# A nanobody against a Clostridium thioredoxin domain-containing protein

The target was a thioredoxin domain-containing protein from Clostridium sp.

Target sequence: MNKIVLITTKGCQGCHIMHCNIEQALENTKKKIEYVVKDIKYLTKDEKSKLNVSDFPTTLLYKDDKLTRQEVGTRPYIVIVRWFDIDFK

Starting nanobody, numbered sequentially along the chain: QVQLQESGGGLVQTGGSLRLSCKASGRTFGIVLDAWSRQAPGKQREFVASINRITRRPYYSGSVKGRFTVSRDNAKETVYLQMNDLKPEDSAVYYCAAYVLDPRDPSGELNTYWGRGTQVTVSS

This is the structural model for those sequences.
């Protein structure tokens, strides 16, 4: 199962930008990918510690429940499509 | 480097309109997205709108959707925010931002450049 998770916080412009760019990337792939947007406040203390989320936005990619990519910041949609091609092959 | 200069702010009555401009100069060929944010006194800066430079796809916050329109003039290196049906809660300093791709950075992470802001005041 292919999944992309966007970790956000309140007041984060880059989070809105990355959300838009992820949506555009999803429109430009034929792969089946689950997309989840999750505010940092809904992560458990254990999740925060294991993922070391310290800056926003943070984007996570999972293949079959295994974390394959963790990136901070924003990317153009074409870079995100490349992540899909590499991680969800 | 990219420098951004906002203009078009001012005082307007409730229900009125303003058009903000943000002119980019410097190494502008790397800009892939333009955005507007605003900050009222005592509040966090909030996203208003963005536009993709290539596809021209706009995106709006829920609070401004249907009232504001973002657009871009590539020849003038200028992004606009047309603000219609203005309300007192729209009063804020409006900032433009440019999201820039550095082709030397293999991560593809966008660098953000901010303007100095322009004041919009909507009287009741």
């Amino acid at each position: 199962m292919n999944k992309i998770v966007l970790i956000t916080t309140k007041g984060c412009q880059g989070c809105h930008i990355m959300h838009c760019n992820i949506e555009q990337a999803l429109e430009n792939t034929k792969k089946k990918i689950e997309y989840v947007v999750k505010d940092i406040k809904y992560l458990t203390k254990d999740e925060k510690s294991k993922l070391n989320v310290s800056d926003f936005p943070t984007t996570l990619l999972y293949k079959d429940d295994k974390l394959t990519r963790q990136e901070v910041g924003t990317r153009p949609y074409i870079v995100i499509v490349r992540w899909f091609d590499i991680d969800f092959k | 480097q990219v420098q951004l200069q906002e203009s078009g702010g001012g005082l307007v009555q409730t229900g009125g309109s303003l058009r903000l401009s943000c002119k980019a100069s410097g190494r502008t060929f790397g800009i892939v997205l333009d955005a507007w944010s605003r900050q009222a006194p005592g509040k966090q800066r909030e996203f208003v709108a963005s536009i993709n430079r290539i596809t021209r796809r706009p995106y709006y916050s829920g609070s401004v959707k249907g009232r504001f329109t973002v657009s871009r003039d590539n020849a003038k290196e200028t992004v606009y925010l047309q603000m219609n049906d203005l309300k007192p809660e729209d009063s804020a300093v409006y900032y433009c931002a440019a999201y820039v791709l550095d082709p030397r950075d293999p991560s593809g992470e966008l660098n953000t450049y901010w303007g100095r802001g322009t004041q919009v005041t909507v009287s009741s």

All structures and mutation effects described here were computed, not measured.

## CDR2 and CDR3 contacts

Step 1 changed the nanobody's L to S at position 33, N to Q at 52 and E to A at 109. The model said these mutations strengthened the interface. In CDR2, N52 had only grazed target Q24, whereas the longer Q52 hydrogen-bonded to target N21 and Q24. In CDR1, S33 gave up a faint contact, and in CDR3, A109 kept target R75 but lost G73. The amide's extra reach may explain the gain, though it was not tested alone. This design became the reference for the next step.

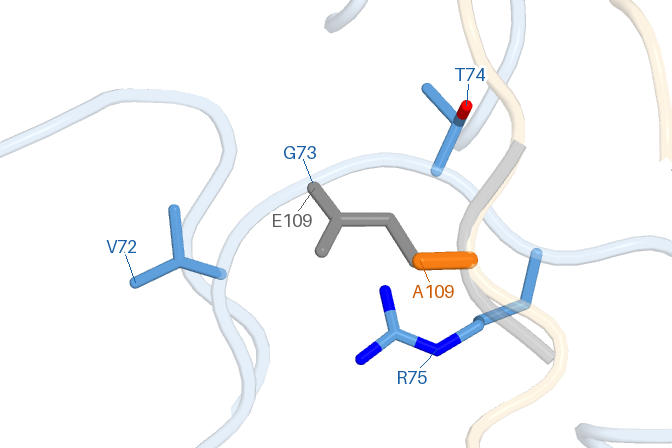
E to A at position 109 beside target G73 and R75, with the old side chain gray, the new one orange and target residues blue. Dashes in these pictures mark polar contacts in a single prediction; the discussion ignores those that don't recur across predictions.

Step 2 introduced Y to W at position 59, Y to R at 99, S to R at 107 and L to P at 110. Predicted binding fell sharply, leaving no reliable pose, so the reference stayed. Binder Y59 had rested on target C20, Y99 on target Q13, G14 and I17, and S107 and L110 had used their backbones to hydrogen-bond with target R75 and T74, respectively. Proline lacks a backbone NH and might have disrupted that pairing.

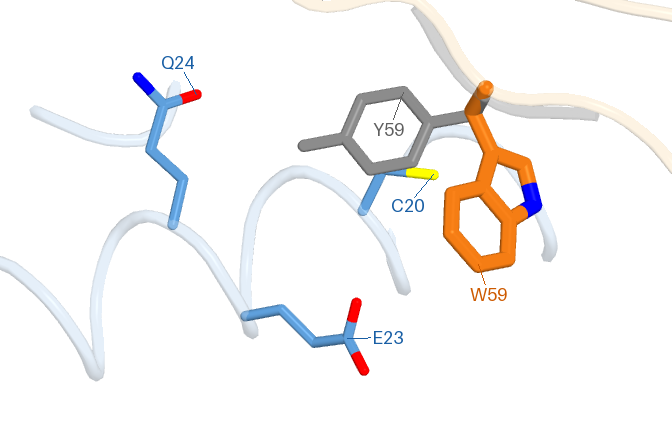
Y to W at position 59, laid onto the earlier pose, near target C20, E23 and Q24.

Step 3 stayed within CDR2, with S to R at position 50, T to S at 55 and Y to H at 59. The computed binding outlook was strongly negative, with no trustworthy placement. Binder S50 and T55 had only brushed target I17 and Q24, respectively. Arginine may have been too bulky at 50, or histidine a poor substitute against target C20.

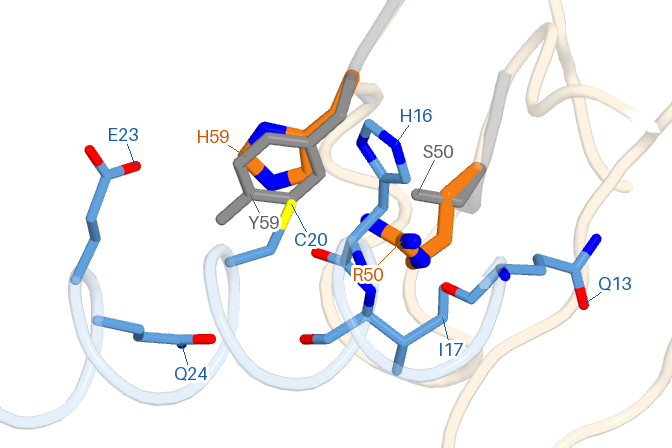
Y to H at position 59 and S to R at 50, laid onto the earlier pose, near target H16, I17 and C20.

Step 4 altered CDR3, with L to D at position 101, S to W at 107 and L to F at 110. The model said the interface weakened greatly and could not settle on a pose. Binder L101 had been marginally in contact with target P76, while S107 and L110 had held the target's T74–P76 loop. Large rings may have crowded the close approach that backbone hydrogen bonds require.

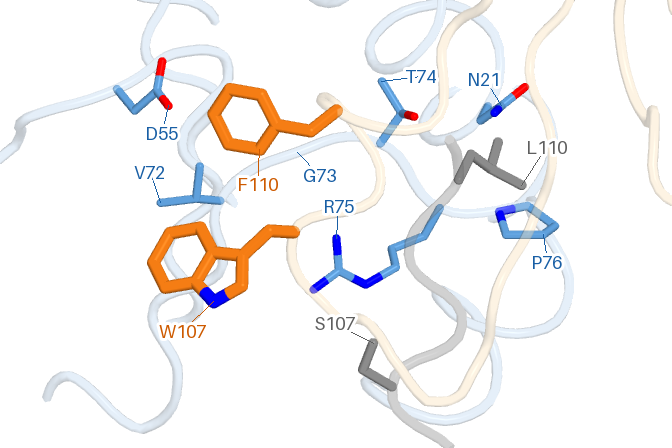
S to W at position 107 and L to F at 110, laid onto the earlier pose, beside target T74, R75 and P76.

## CDR1 and CDR3 around the target loop

Step 5 combined D to M at position 34 in CDR1 with T to P at 112 in CDR3. Predicted binding went up, and this became the reference. Neither position touched the target consistently before or after, yet binder V32 now packed against target P76, and binder R57 against target Q24. The effect was presumably indirect, perhaps through loop shape, since proline restricts the backbone.

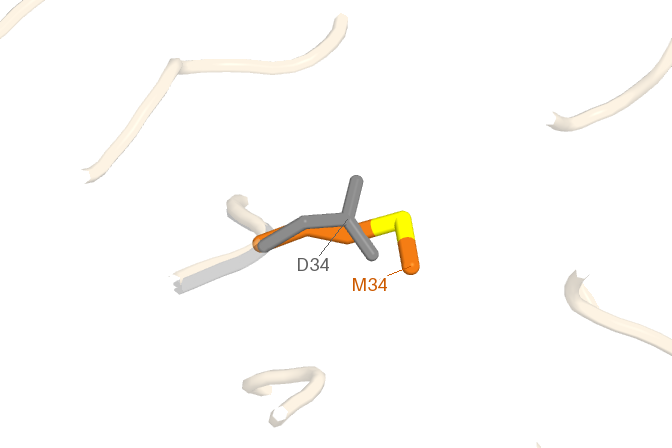
D to M at position 34, with no target residue close enough to be drawn.

Step 6 made G to Y at position 30, V to Y at 32, R to G at 56 and R to S at 104. The modelled binding outlook was negative, and the reference was kept. Of these positions, only 32 engaged the target. V32 had touched target P76, whereas Y32 spread across T74–P76 and hydrogen-bonded to T74. Meanwhile, binder S107 and L110 lost their backbone bonds to that loop. The new contacts may have come at the expense of more valuable ones.

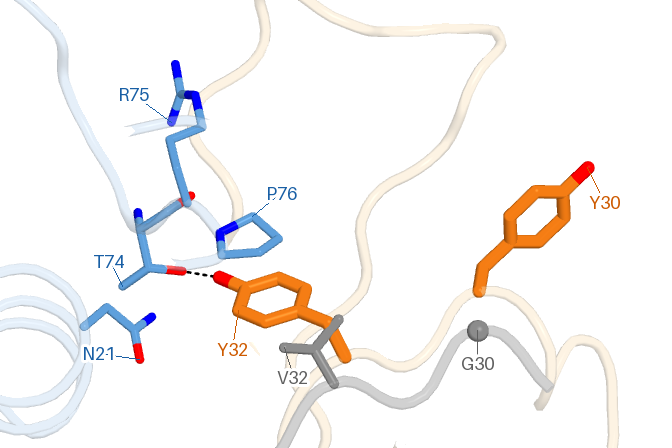
V to Y at position 32 and G to Y at 30, with target N21, T74, R75 and P76.

Step 7 paired Y to F at position 99 with S to G at 107. The model said the interface became much weaker. Binder F99 still lay against target G14 and I17, G107 kept the backbone bond to target R75, and binder R57 slipped off target Q24. Such modest contact changes did not explain so large a drop.

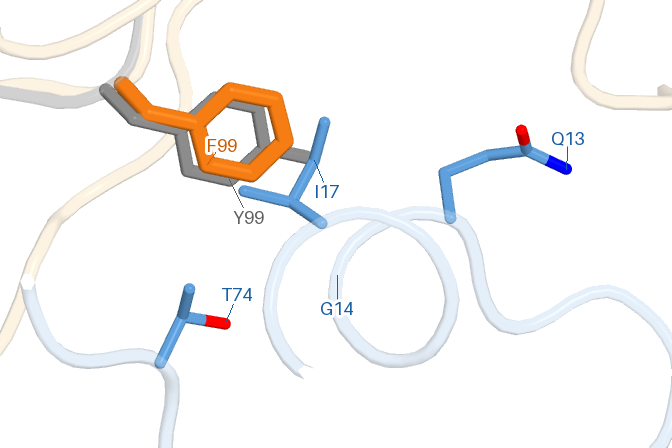
Y to F at position 99, near target Q13, G14, I17 and T74.

## The target's helical face and neighboring loop

Step 8 changed R to H at position 57 and Y to F at 59. Predicted binding went down. Binder R57 had formed a salt bridge with target E27, but the shorter, mostly neutral histidine only skimmed target Q24. Binder F59 still packed on target C20 but lacked the hydroxyl that, in this reference, bonded to the C20 backbone. Either polar loss could have mattered.

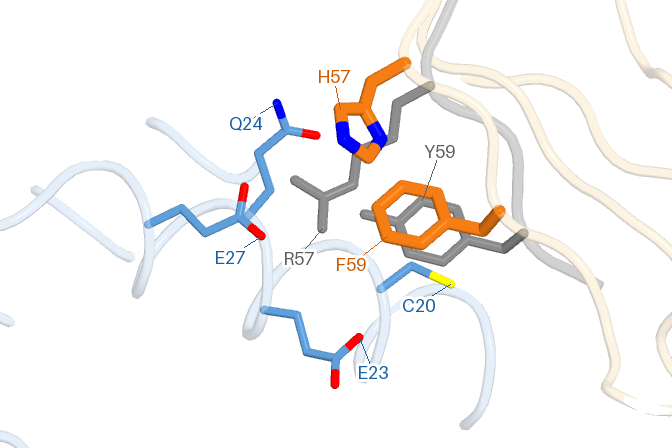
Y to F at position 59 and R to H at 57, beside target C20, Q24 and E27.

Step 9 brought R to K at position 57 and L to E at 110. The computed outlook for binding was unfavorable. Binder K57 preserved the salt bridge to target E27 but not the packing on Q24. Binder E110 retained leucine's contacts and added a hydrogen bond to target T74, while binder Y99 lost target G14. The cost of partly burying a carboxylate may have outweighed the added bond.

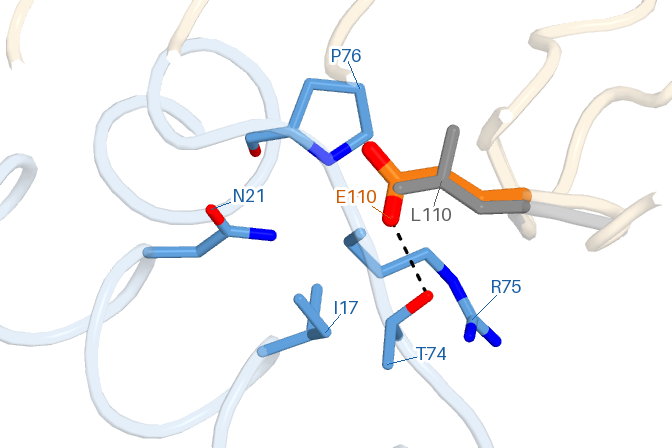
L to E at position 110, beside target T74, R75 and P76.

Step 10 made Y to H at position 59, Y to P at 99 and S to N at 107. The model said the interface was far weaker and offered no dependable pose. Both binder tyrosines had lain against the target helix, at C20 and at G14 and I17. Smaller replacements probably covered it less well, and proline may also have distorted CDR3.

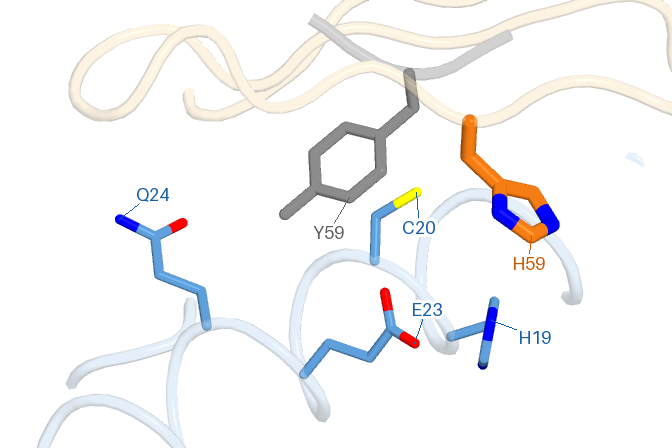
Y to H at position 59, laid onto the earlier pose, near target H19, C20, E23 and Q24.

Step 11 joined Y to E at position 59 with A to V at 109. Predicted binding dropped steeply. Binder V109 packed on target R75, which alanine had barely reached. Binder E59 still touched target C20 but lost the hydrogen bond, and repulsion from nearby target E23 was plausible. Binder Q52 and R57 also lost their hold on target Q24, and binder V32 left target P76, suggesting a wider shift.

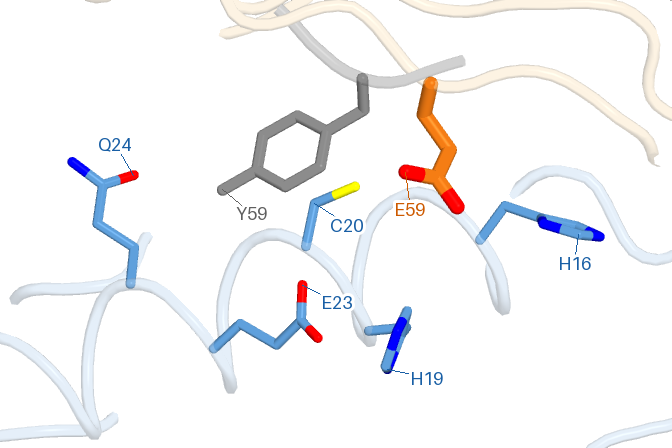
Y to E at position 59, near target H16, C20 and E23.

Step 12 introduced V to W at position 32 and Y to L at 59. The modelled binding outlook was very poor. Binder W32 reached beyond target P76 to I17, T74 and R75, while L59 kept the packing on target C20 without tyrosine's ring or hydrogen bond. Broader contact at one position evidently did not guarantee a better design.

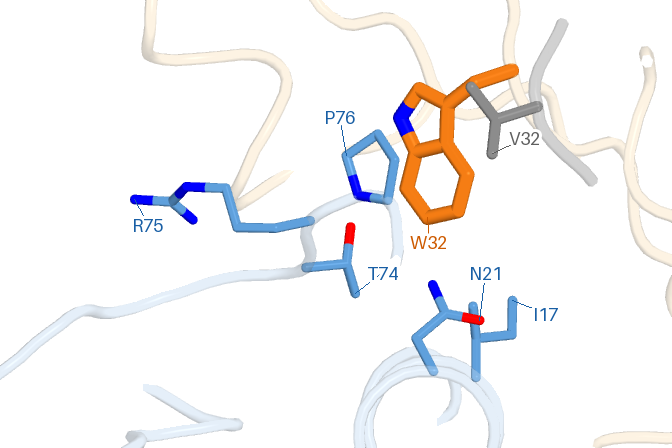
V to W at position 32, with target I17, T74, R75 and P76.

Step 13 made V to I at position 32, Y to F at 99, A to L at 109 and L to F at 110. The model said the interface weakened severely, with no credible pose. Binder positions 32, 109 and 110 had all bordered the target's T74–P76 loop, so enlarging them together may have overfilled the space. The hydroxyl of binder Y99, beside the target helix, was also gone.

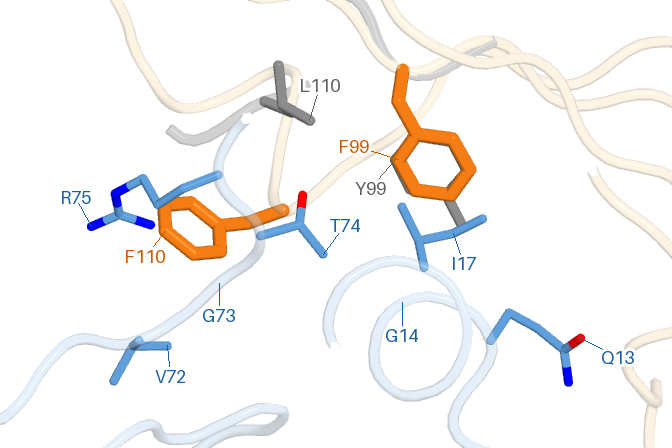
Y to F at position 99 and L to F at 110, laid onto the earlier pose, near target G14, I17, T74 and R75.

Step 14 combined V to G at position 32, R to K at 57 and S to E at 107. Predicted binding fell a long way, and the pose was uncertain. Glycine removed the side chain that had met target P76, and lysine had been compatible with target E27 in step 9. A negative charge at 107 might have seemed suited to target R75, but the existing bond there used the binder's backbone.

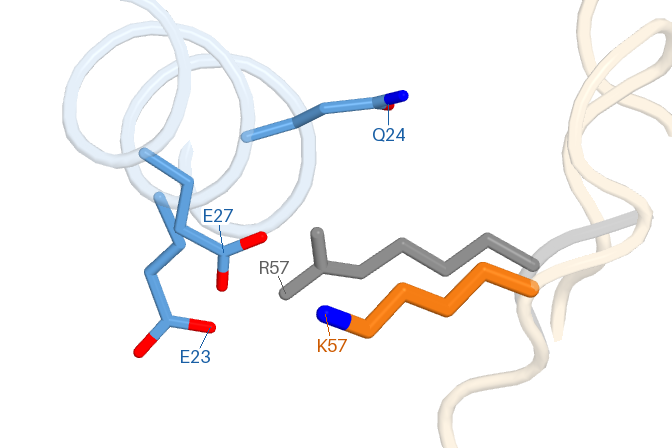
R to K at position 57, laid onto the earlier pose, near target E23, Q24 and E27.

Step 15 changed L to F at position 101, S to D at 107 and L to D at 110. The computed binding outlook was strongly negative, again without a reliable pose. Binder L101 had been peripheral, but L110 had covered target T74–P76. Short, charged aspartate would probably replace that nonpolar surface poorly, even with target R75 nearby.

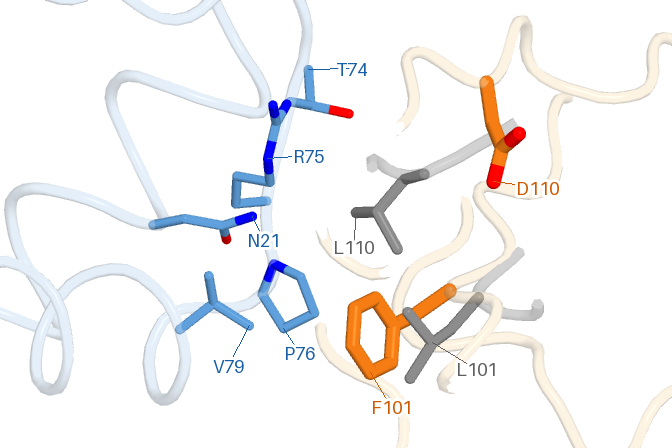
L to D at position 110 and L to F at 101, laid onto the earlier pose, near target T74, R75, P76 and V79.

Step 16 made T to E at position 55, Y to L at 99, L to M at 101 and L to F at 110. The model said the interface was much weaker and could not place the nanobody with confidence. Binder T55 and L101 had made only glancing contacts, so the likelier causes were replacing Y99 against the target helix or L110 against the target loop.

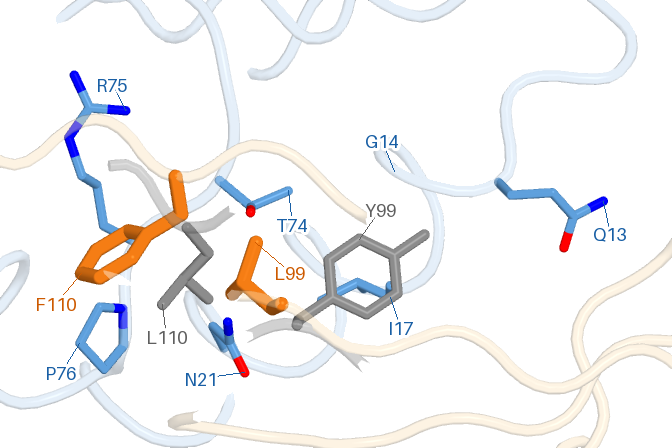
L to F at position 110 and Y to L at 99, with target G14, I17, T74 and P76.

Step 17 introduced F to S at position 29, G to Y at 30, V to Y at 32 and L to I at 101. Predicted binding went up, making this the reference. Binder Y32 kept valine's contact with target P76 and added a hydrogen bond to the backbone of target Y77, while binder Y59 gained target H16. Positions 29, 30 and 101 made no lasting target contact. Step 6 had included the same tyrosines, but here the CDR3 backbone bonds survived, suggesting that the accompanying mutations influenced where Y32 settled.

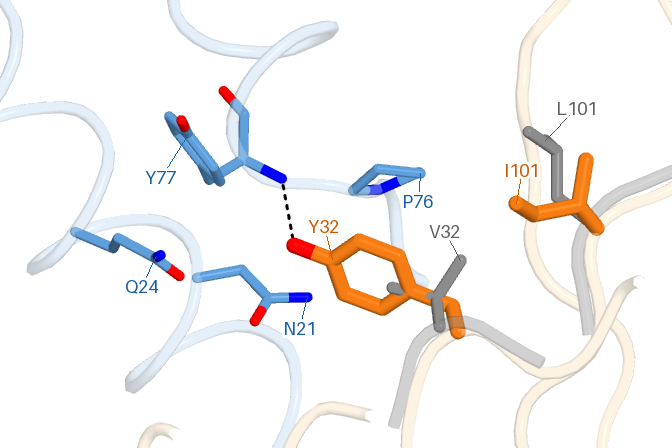
V to Y at position 32 and L to I at 101, with target P76 and Y77.

## The whole interface

The best design carried the mutations from steps 1, 5 and 17. It had a confidently modelled interface and was predicted to bind far better than the starting nanobody.

Final sequence: QVQLQESGGGLVQTGGSLRLSCKASGRTSYIYSMAWSRQAPGKQREFVASIQRITRRPYYSGSVKGRFTVSRDNAKETVYLQMNDLKPEDSAVYYCAAYVIDPRDPSGALNPYWGRGTQVTVSS

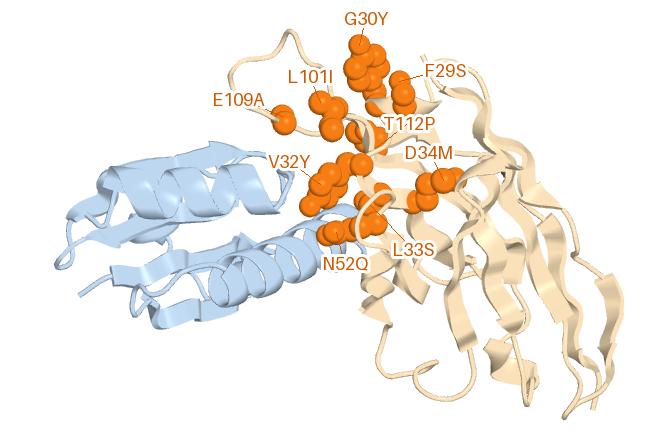
The final complex, with the target pale blue, the binder pale orange and side chains that differ from the start as orange spheres.

Along the target helix, the predictions favored tyrosines at binder 59, against H16, H19 and C20, and at binder 99, against Q13, G14 and I17. They also favored a long amide at binder 52 for target N21 and Q24, and arginine at binder 57 for target Q24 and E27. The framework contributed too, with binder S37 and W114 meeting target Q13, F47 meeting target H16, and Q44 meeting target K10.

At the target's T74–P76 loop, the predictions favored backbone bonds from binder 107 and 110, with a small serine at the former and a nonpolar leucine at the latter. Tyrosine at binder 32 was favored when it reached target Y77 and left those bonds intact.

The predictions disfavored every design that replaced binder R57, Y59, Y99, S107 or L110, including those that put bulky rings or charges at 107 or 110. Because mutations always came in groups, these preferences remained inferences, but they argued for preserving that core and refining the positions around it.